The starting design is a 65-residue minibinder with three helices, and it has no well-defined position against its target, a peptidase A2 domain-containing protein from Anoxybacillus.

Target sequence: MIELRIEEGMLLATLQLTHKNKTIKLKRALIDTGSTGTIVCADQAATIGIVPEENDSIYRISGVGGTEFVYAKIVDEIMIGSMKAANFEIEFGAMEYGVELDAIIGLDCLLHIGAVIDLEKLILYVR

Starting binder: SEREEFMEEVQEYIDELREEGDPTDLSFANFLEQELDILENMPEEEAKNLMKAIARFMEWIEAAR

Backbone model:
């Protein structure tokens, strides 16, 4: 179980991403059950060698802040507190949404780990 | 025009990627070429958003190289 934070009206957690034995922490990860995918800041992912490759899917998406490209890659592990998911597909993008975010934790991740969000206690856990 | 100048810059980058001959670079070049075709024919306001996105993507693939 982990504590969640509310900052600037956003429900935030720390997301850890590990790929090829290198780890980054994405401290401003928005929990967004309205997002079907989990998106990570591409510039931060690049610091541990996660970059676009020839076999990666590349998508144009439109939304808050205009048009952007994301690429998708299966990473070795993601972690929220002690809750882990191995070999998970993450999208990487510019994250220019008009607010300062490092990631968006979407419904795909939340369902995969079996997350329970207690908004009264501001905690996330798995049963 | 601003769009025409940007498209020339991107085309030069595509040519550089294709010169190297690496399969990853060729894949990026093909993707960028498709986006240039879309950019050429789109309304001016939408074109500015796409140009920004293309420039950002080129920064990312440069980091991979």
């Amino acid at each position: 179980m982990i504590e969640l934070r509310i900052e600037e009206g956003m429900l935030l957690a720390t997301l850890q991403l590990t790929h090829k034995n290198k780890t980054i922490k994405l401290k401003r990860a928005l929990i967004d059950t309205g997002s079907t995918g989990t998106i990570v800041c591409a510039d931060q992912a690049a610091t541990i060698g996660i970059v676009p490759e020839e076999n990666d899917s590349i998508y144009r998406i439109s939304g808050v802040g205009g048009t952007e490209f994301v690429y998708a890659k299966i990473v070795d592990e993601i972690m929220i507190g002690s809750m882990k998911a191995a070999n998970f597909e993450i999208e990487f993008g510019a994250m220019e949404y008009g607010v300062e975010l490092d990631a968006i934790i979407g419904l795909d991740c939340l369902l995969h780990i079996g997350a329970v969000i207690d908004l009264e206690k501001l905690i996330l856990y798995v049963r | 025009s601003e769009r025409e100048e940007f498209m020339e810059e991107v085309q030069e980058y595509i040519d550089e990627l294709r010169e190297e001959g690496d399969p990853t670079d060729l894949s990026f070049a093909n993707f960028l070429e498709q986006e240039l075709d879309i950019l050429e024919n789109m309304p001016e306001e939408e074109a500015k958003n796409l140009m920004k996105a293309i420039a950002r993507f080129m920064e990312w693939i440069e980091a991979a190289r």

All structures and effects on binding here are computed estimates, untested by experiment. Each variant makes its swaps in the working design, the best binder so far, and is compared with it.

## T24V+A53K

Binder residues Thr24 in helix 2 and Ala53 in helix 3 have no reliably assigned partners. Does T24V+A53K lose affinity for the target?

Yes, affinity is predicted to fall. The binder's placement remains uncertain, and neither swap can be blamed alone.

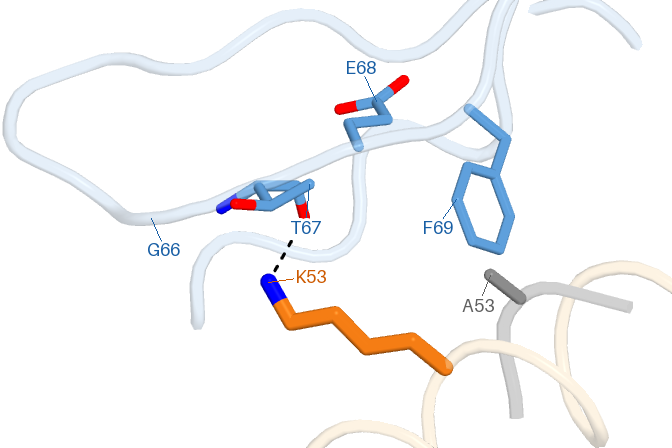
A53K near target Gly66, Thr67, Glu68 and Phe69, with the old side chain gray, the new one orange and target residues blue. Throughout, dashed lines are the polar contacts of just the one model drawn; only those that persist from model to model count as bonds in the text.

## L50K

The binder's Leu50, in helix 3, also lacks defined contacts. How does L50K look for binding?

Poor; modelled binding deteriorates. A charged side chain replaces a hydrophobic one, but there is no dependable interface to show why that matters.

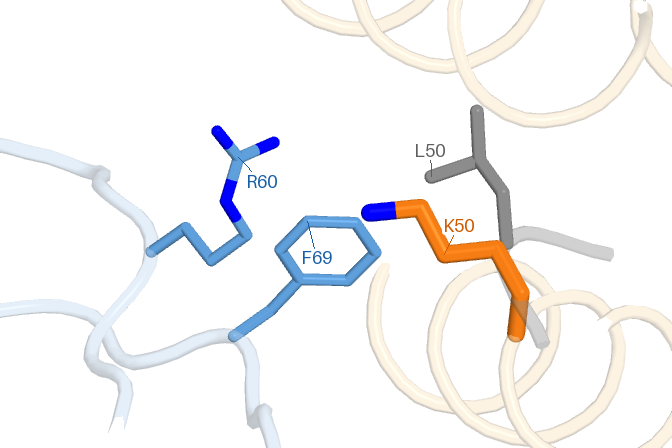
L50K beside target Arg60 and Phe69.

## Y13F

Tyr13, in the binder's helix 1, has no established partner. Which way does Y13F, which removes its hydroxyl, shift affinity?

Neither way; predicted affinity is about the same. The binder still finds no clear site, and the starting sequence remains the working design.

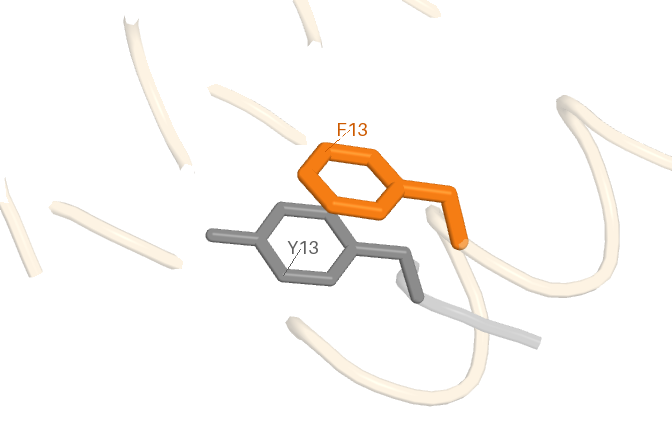
Y13F, with no target residue near enough to draw.

## P23E+N49E

Contacts are undefined for binder Pro23 in helix 2 and Asn49 in helix 3. Does P23E+N49E cost affinity?

No, affinity is expected to be roughly preserved. The added negative charges leave the docking unresolved, and neither swap is kept.

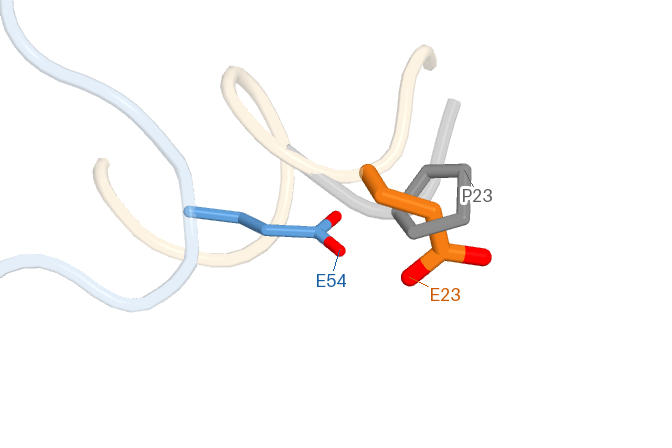
P23E beside target Glu54.

## F28W+N49M

Like Asn49, the binder's Phe28 in helix 2 cannot be placed against the target. How does F28W+N49M look for binding?

Unremarkable, with computed binding about level. A larger ring and a less polar side chain together fail to settle the binder, so both are set aside.

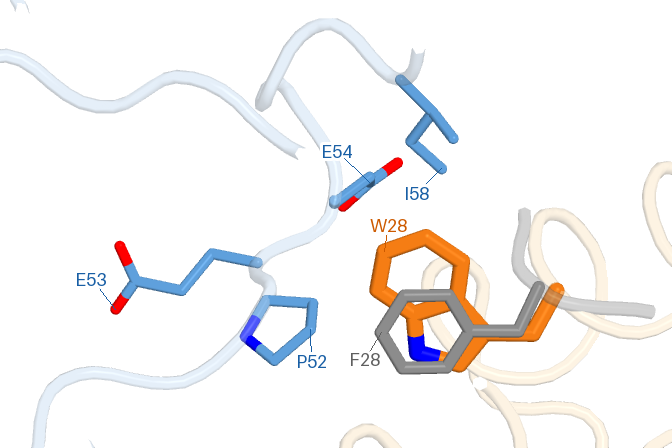
F28W near target Pro52, Glu53, Glu54 and Ile58.

## A53Q

The binder's small Ala53 has no known partner. In which direction does A53Q, with its longer polar side chain, move affinity?

In neither, to judge by the prediction. The complex stays ill-defined, and alanine is retained.

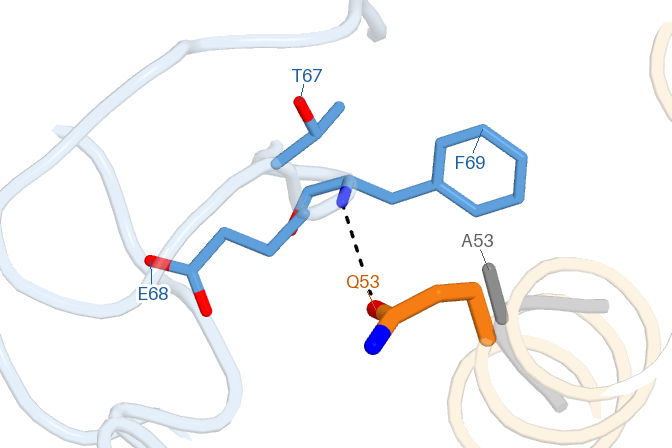
A53Q near target Thr67, Glu68 and Phe69.

## F28W

The contacts of binder Phe28 are still unknown. Does F28W on its own lose affinity?

No, modelled affinity holds about steady, as it does alongside N49M. No trustworthy arrangement emerges, and the swap is dropped.

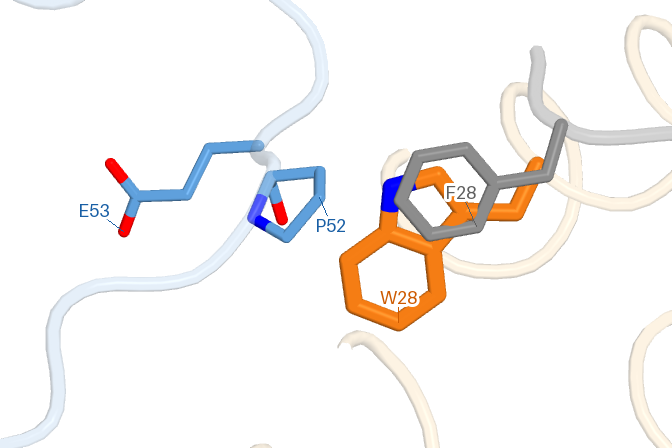
F28W beside target Pro52 and Glu53.

## A53M

Binder Ala53 remains without an assigned contact. How does the long, nonpolar side chain of A53M look for binding?

Unfavorable; binding is predicted to weaken. Length alone seems an unlikely cause, since glutamine is tolerated, and the uncertain docking offers no explanation.

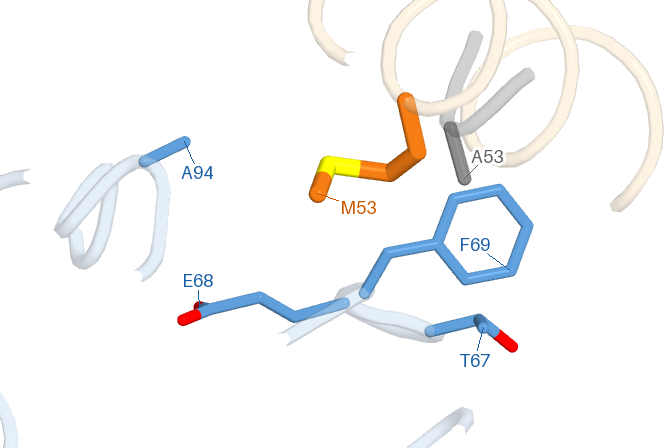
A53M near target Thr67, Glu68, Phe69 and Ala94.

## F28Y+R56M

Neither the binder's Phe28 nor its Arg56, in helix 3, has a definite partner. Which way does F28Y+R56M shift affinity?

Downward; expected affinity drops. The binder remains unplaced, and the added hydroxyl cannot be judged apart from the lost positive charge.

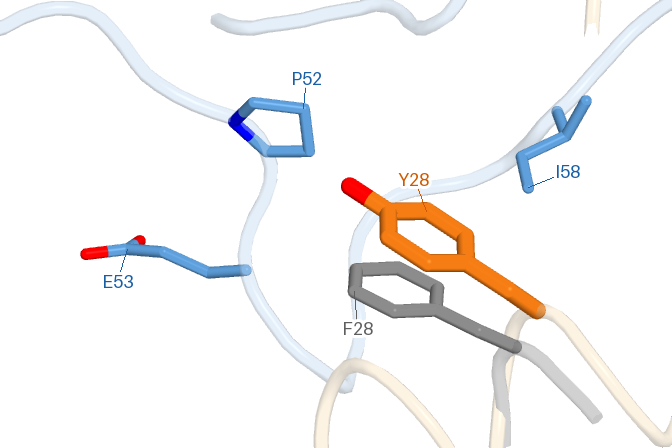
F28Y near target Pro52, Glu53 and Ile58.

## F57W

Phe57, in the binder's helix 3, has no dependable contacts in the starting design. Does F57W lose affinity?

No, it gains predicted affinity and becomes the working design. The binder now takes a defined position, with Trp57 against target Pro52, Ile58, Phe69, Val70 and Tyr71. The larger indole probably fills this hydrophobic patch, formed mostly by strands, well enough to anchor the helix.

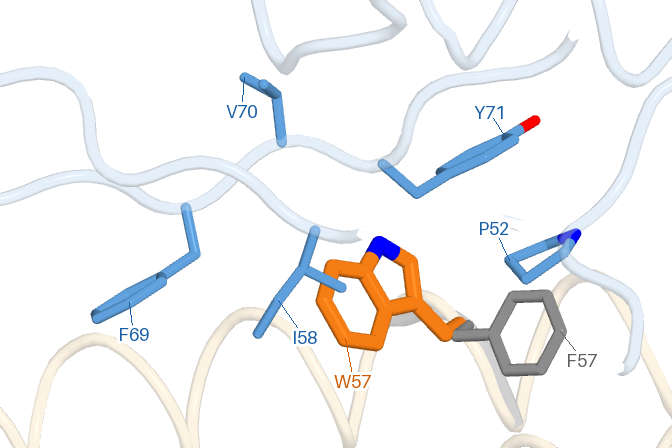
F57W among target Pro52, Ile58, Phe69, Val70 and Tyr71, with the old binder laid onto the new pose.

## F31G+I61V

Binder Phe31, in helix 2, rests on target Pro52, Glu53 and Ile58, while binder Ile61, in helix 3, grazes target Val51 and Pro52. How does F31G+I61V look for binding?

Poor; computed binding declines, and the pair is discarded. Gly31 makes no lasting contact, and Val61 only brushes target Ile58. The binder shifts, losing its Ser27 hydrogen bonds to target Glu54 and its Phe28 contact with target Val51. Gains elsewhere, including a salt bridge from binder Glu35 to target Arg60, apparently do not compensate. Lost packing and glycine's tendency to loosen helices are plausible causes, though neither swap is isolated.

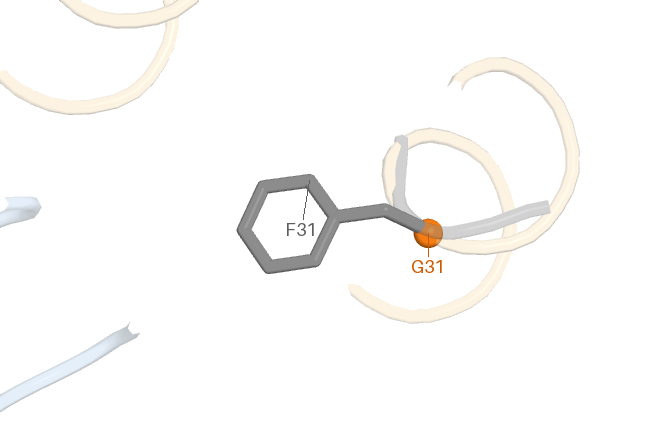
F31G, with the old binder laid onto the new pose and no target residue close enough to draw.

## W60Y

The binder's Trp60, in helix 3, lies against target Ala42, Asp43, Ala46 and Tyr71 and hydrogen-bonds to Asp43. Where does W60Y take affinity?

Sharply downward, by prediction, so Trp60 stays. The binder no longer has a reliable placement, suggesting that this working design depends on the larger ring to hold its position.

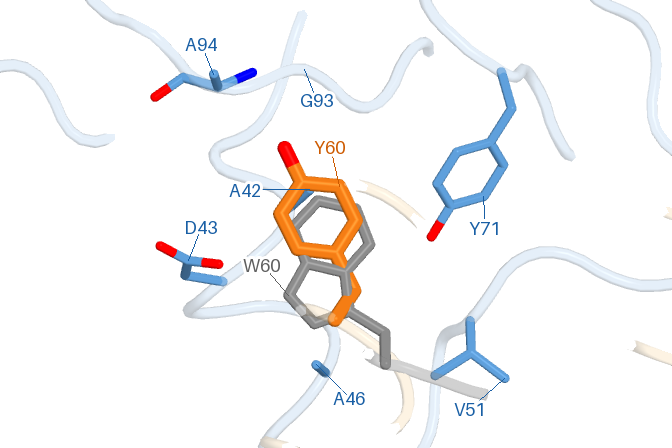
W60Y near target Ala42, Asp43, Ala46 and Tyr71.

## F28H

Binder Phe28 now touches target Val51 and Glu53. Does F28H give up affinity?

Yes, modelled affinity falls, and phenylalanine is kept. His28 meets target Pro52 and Glu53 and hydrogen-bonds to the Pro52 backbone. The binder moves, and although its Glu35 gains a salt bridge to target Arg60, its Ser27 and Asn30 lose their hydrogen bonds to target Glu54. That lost hold on the loop may outweigh the gains.

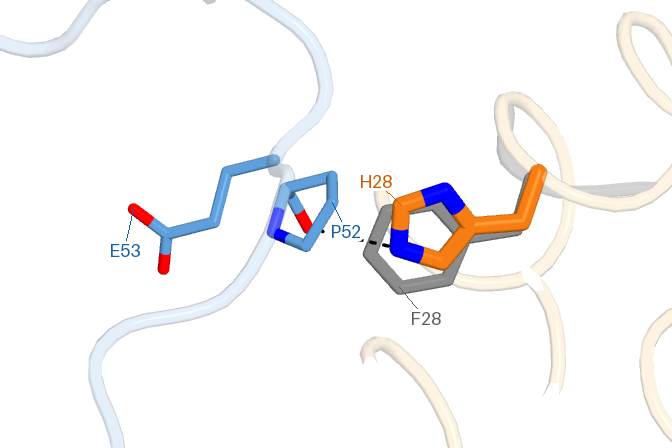
F28H beside target Pro52 and Glu53, with the old binder laid onto the new pose.

## P23S+E35A

In the binder's helix 2, Pro23 has no persistent target contact, and Glu35 leans on target Ile58. How does P23S+E35A look for binding?

Very promising: predicted binding improves greatly, and both swaps join the working design. Ser23 also lacks a steady partner, and Ala35 just skims target Ile58. Binder Phe28 moves from target Val51 and Glu53 to Pro52, binder Phe31 reaches target Tyr71, and binder Ile61 settles on target Val51, while binder Trp57 leaves target Phe69.

Alanine may help by favoring the helix and removing a negative charge near an acidic target, while serine may relax the start of the helix. Neither swap can take the credit alone.

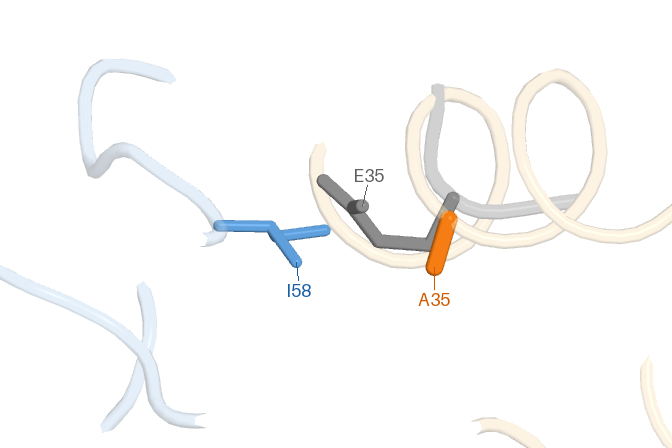
E35A beside target Ile58.

## S27E

Binder Ser27, in helix 2, hydrogen-bonds to the backbone of target Glu54 through both its backbone and its side chain. Which way does S27E shift affinity?

Downward; affinity is expected to drop, so serine stays. Glu27 keeps the bond between backbones and touches target Glu53 and Glu54, but the hydroxyl's bond is gone, as is the one from binder Gln34 to the Glu54 backbone. Those losses, plus a negative charge close to Glu53, probably explain the decline.

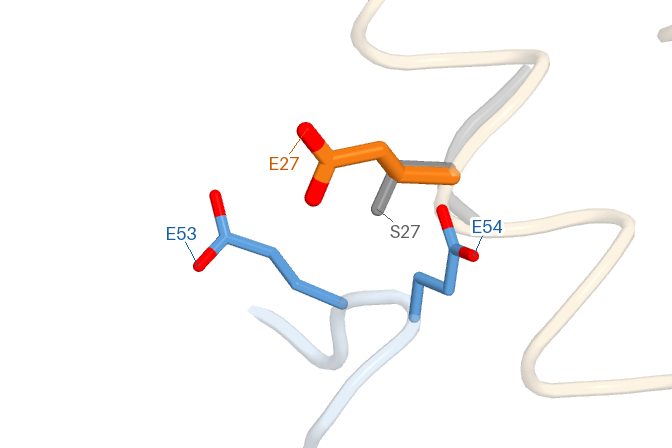
S27E beside target Glu53 and Glu54.

## W60Y after P23S+E35A

Binder Trp60 now contacts target Ala42, Asp43, Tyr71 and Gly93, still hydrogen-bonding to Asp43. Does W60Y lose affinity here?

No, computed affinity rises, and the swap is carried forward. Tyr60 fits against Ala42, Asp43 and Ala46 on the target's helix and hydrogen-bonds to both the side chain and backbone of Asp43. Binder Arg56 loses its contact with target Ala94.

The same swap is predicted to be very costly without P23S+E35A. Perhaps the repacked interface no longer needs tryptophan's bulk and can profit from tyrosine's hydroxyl.

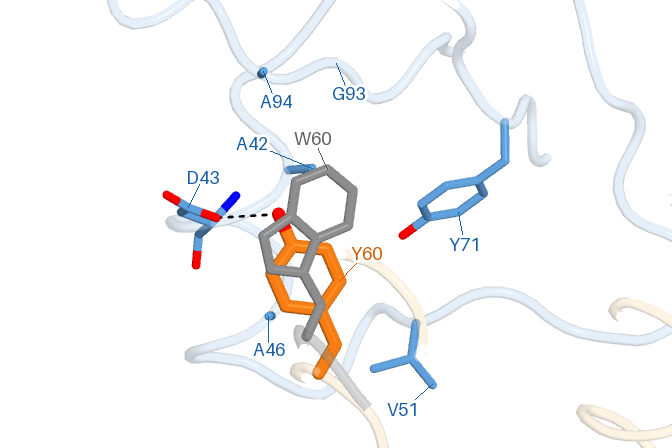
W60Y near target Ala42, Asp43, Ala46, Tyr71 and Gly93.

## N49Q

The binder's Asn49 hydrogen-bonds to the backbone of target Thr67 and sits against target Phe69. How does N49Q look for binding?

Unremarkable, with predicted binding essentially unchanged, so asparagine remains. Gln49 keeps the Phe69 contact without the hydrogen bond, which suggests that the bond adds little.

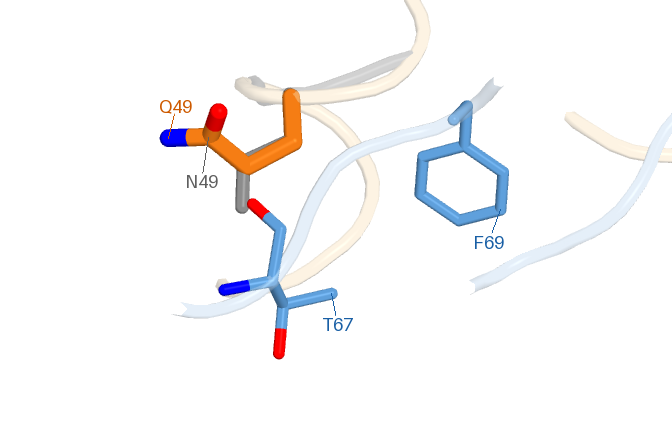
N49Q beside target Thr67 and Phe69.

## E40K

Glu40, in the binder's helix 2, has no consistent contact with the target. In which direction does the charge reversal E40K move affinity?

In neither; modelled affinity is about the same, and the swap is not kept. Lys40 finds no steady partner either, probably because it lies outside the interface.

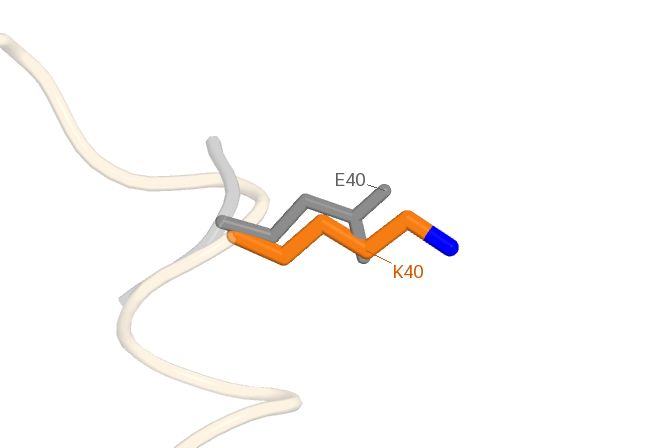
E40K, with no target residue near enough to draw.

## Which design comes out best?

The best carries P23S+E35A+F57W+W60Y. It is predicted to bind far better than the starting design, through a confidently modelled interface.

Final binder: SEREEFMEEVQEYIDELREEGDSTDLSFANFLEQALDILENMPEEEAKNLMKAIARWMEYIEAAR

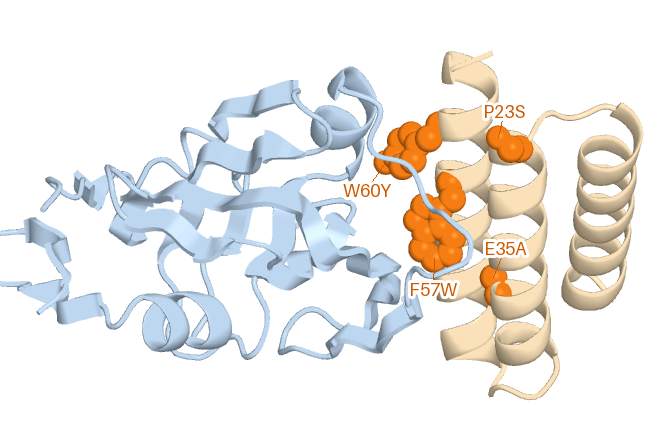
The whole final complex, with the target pale blue, the binder pale orange and side chains that differ from the start as orange spheres.

## What does this target want from a binder?

The predictions favor an aromatic center, with binder Trp57 and Phe31 covering the patch around target Pro52, Ile58 and Tyr71. Nonpolar binder residues surround it: Phe28, Ile38 and Ile61 meet target Pro52, Ile58 and Val51 respectively, while binder Met42, Leu50 and Ala53 gather on target Phe69.

At the rim, they favor well-matched polar groups. The binder's small Ser27 and its Asn30 hydrogen-bond to target Glu54, and binder Glu46 and Arg56 form salt bridges with target Arg60 and Glu96. Binder position 60 suits an aromatic side chain that hydrogen-bonds to target Asp43, with tyrosine preferred only once Ser23 and Ala35 are present.

The predictions argue against glutamate at binder position 27, beside the target's acidic loop, against histidine at 28, and against trimming 31 and 61 together. Lysine at 50 and methionine at 53 are also disfavored, though only in a binder with no defined position. As position 60 shows, a swap's predicted effect can reverse when the rest of the design changes.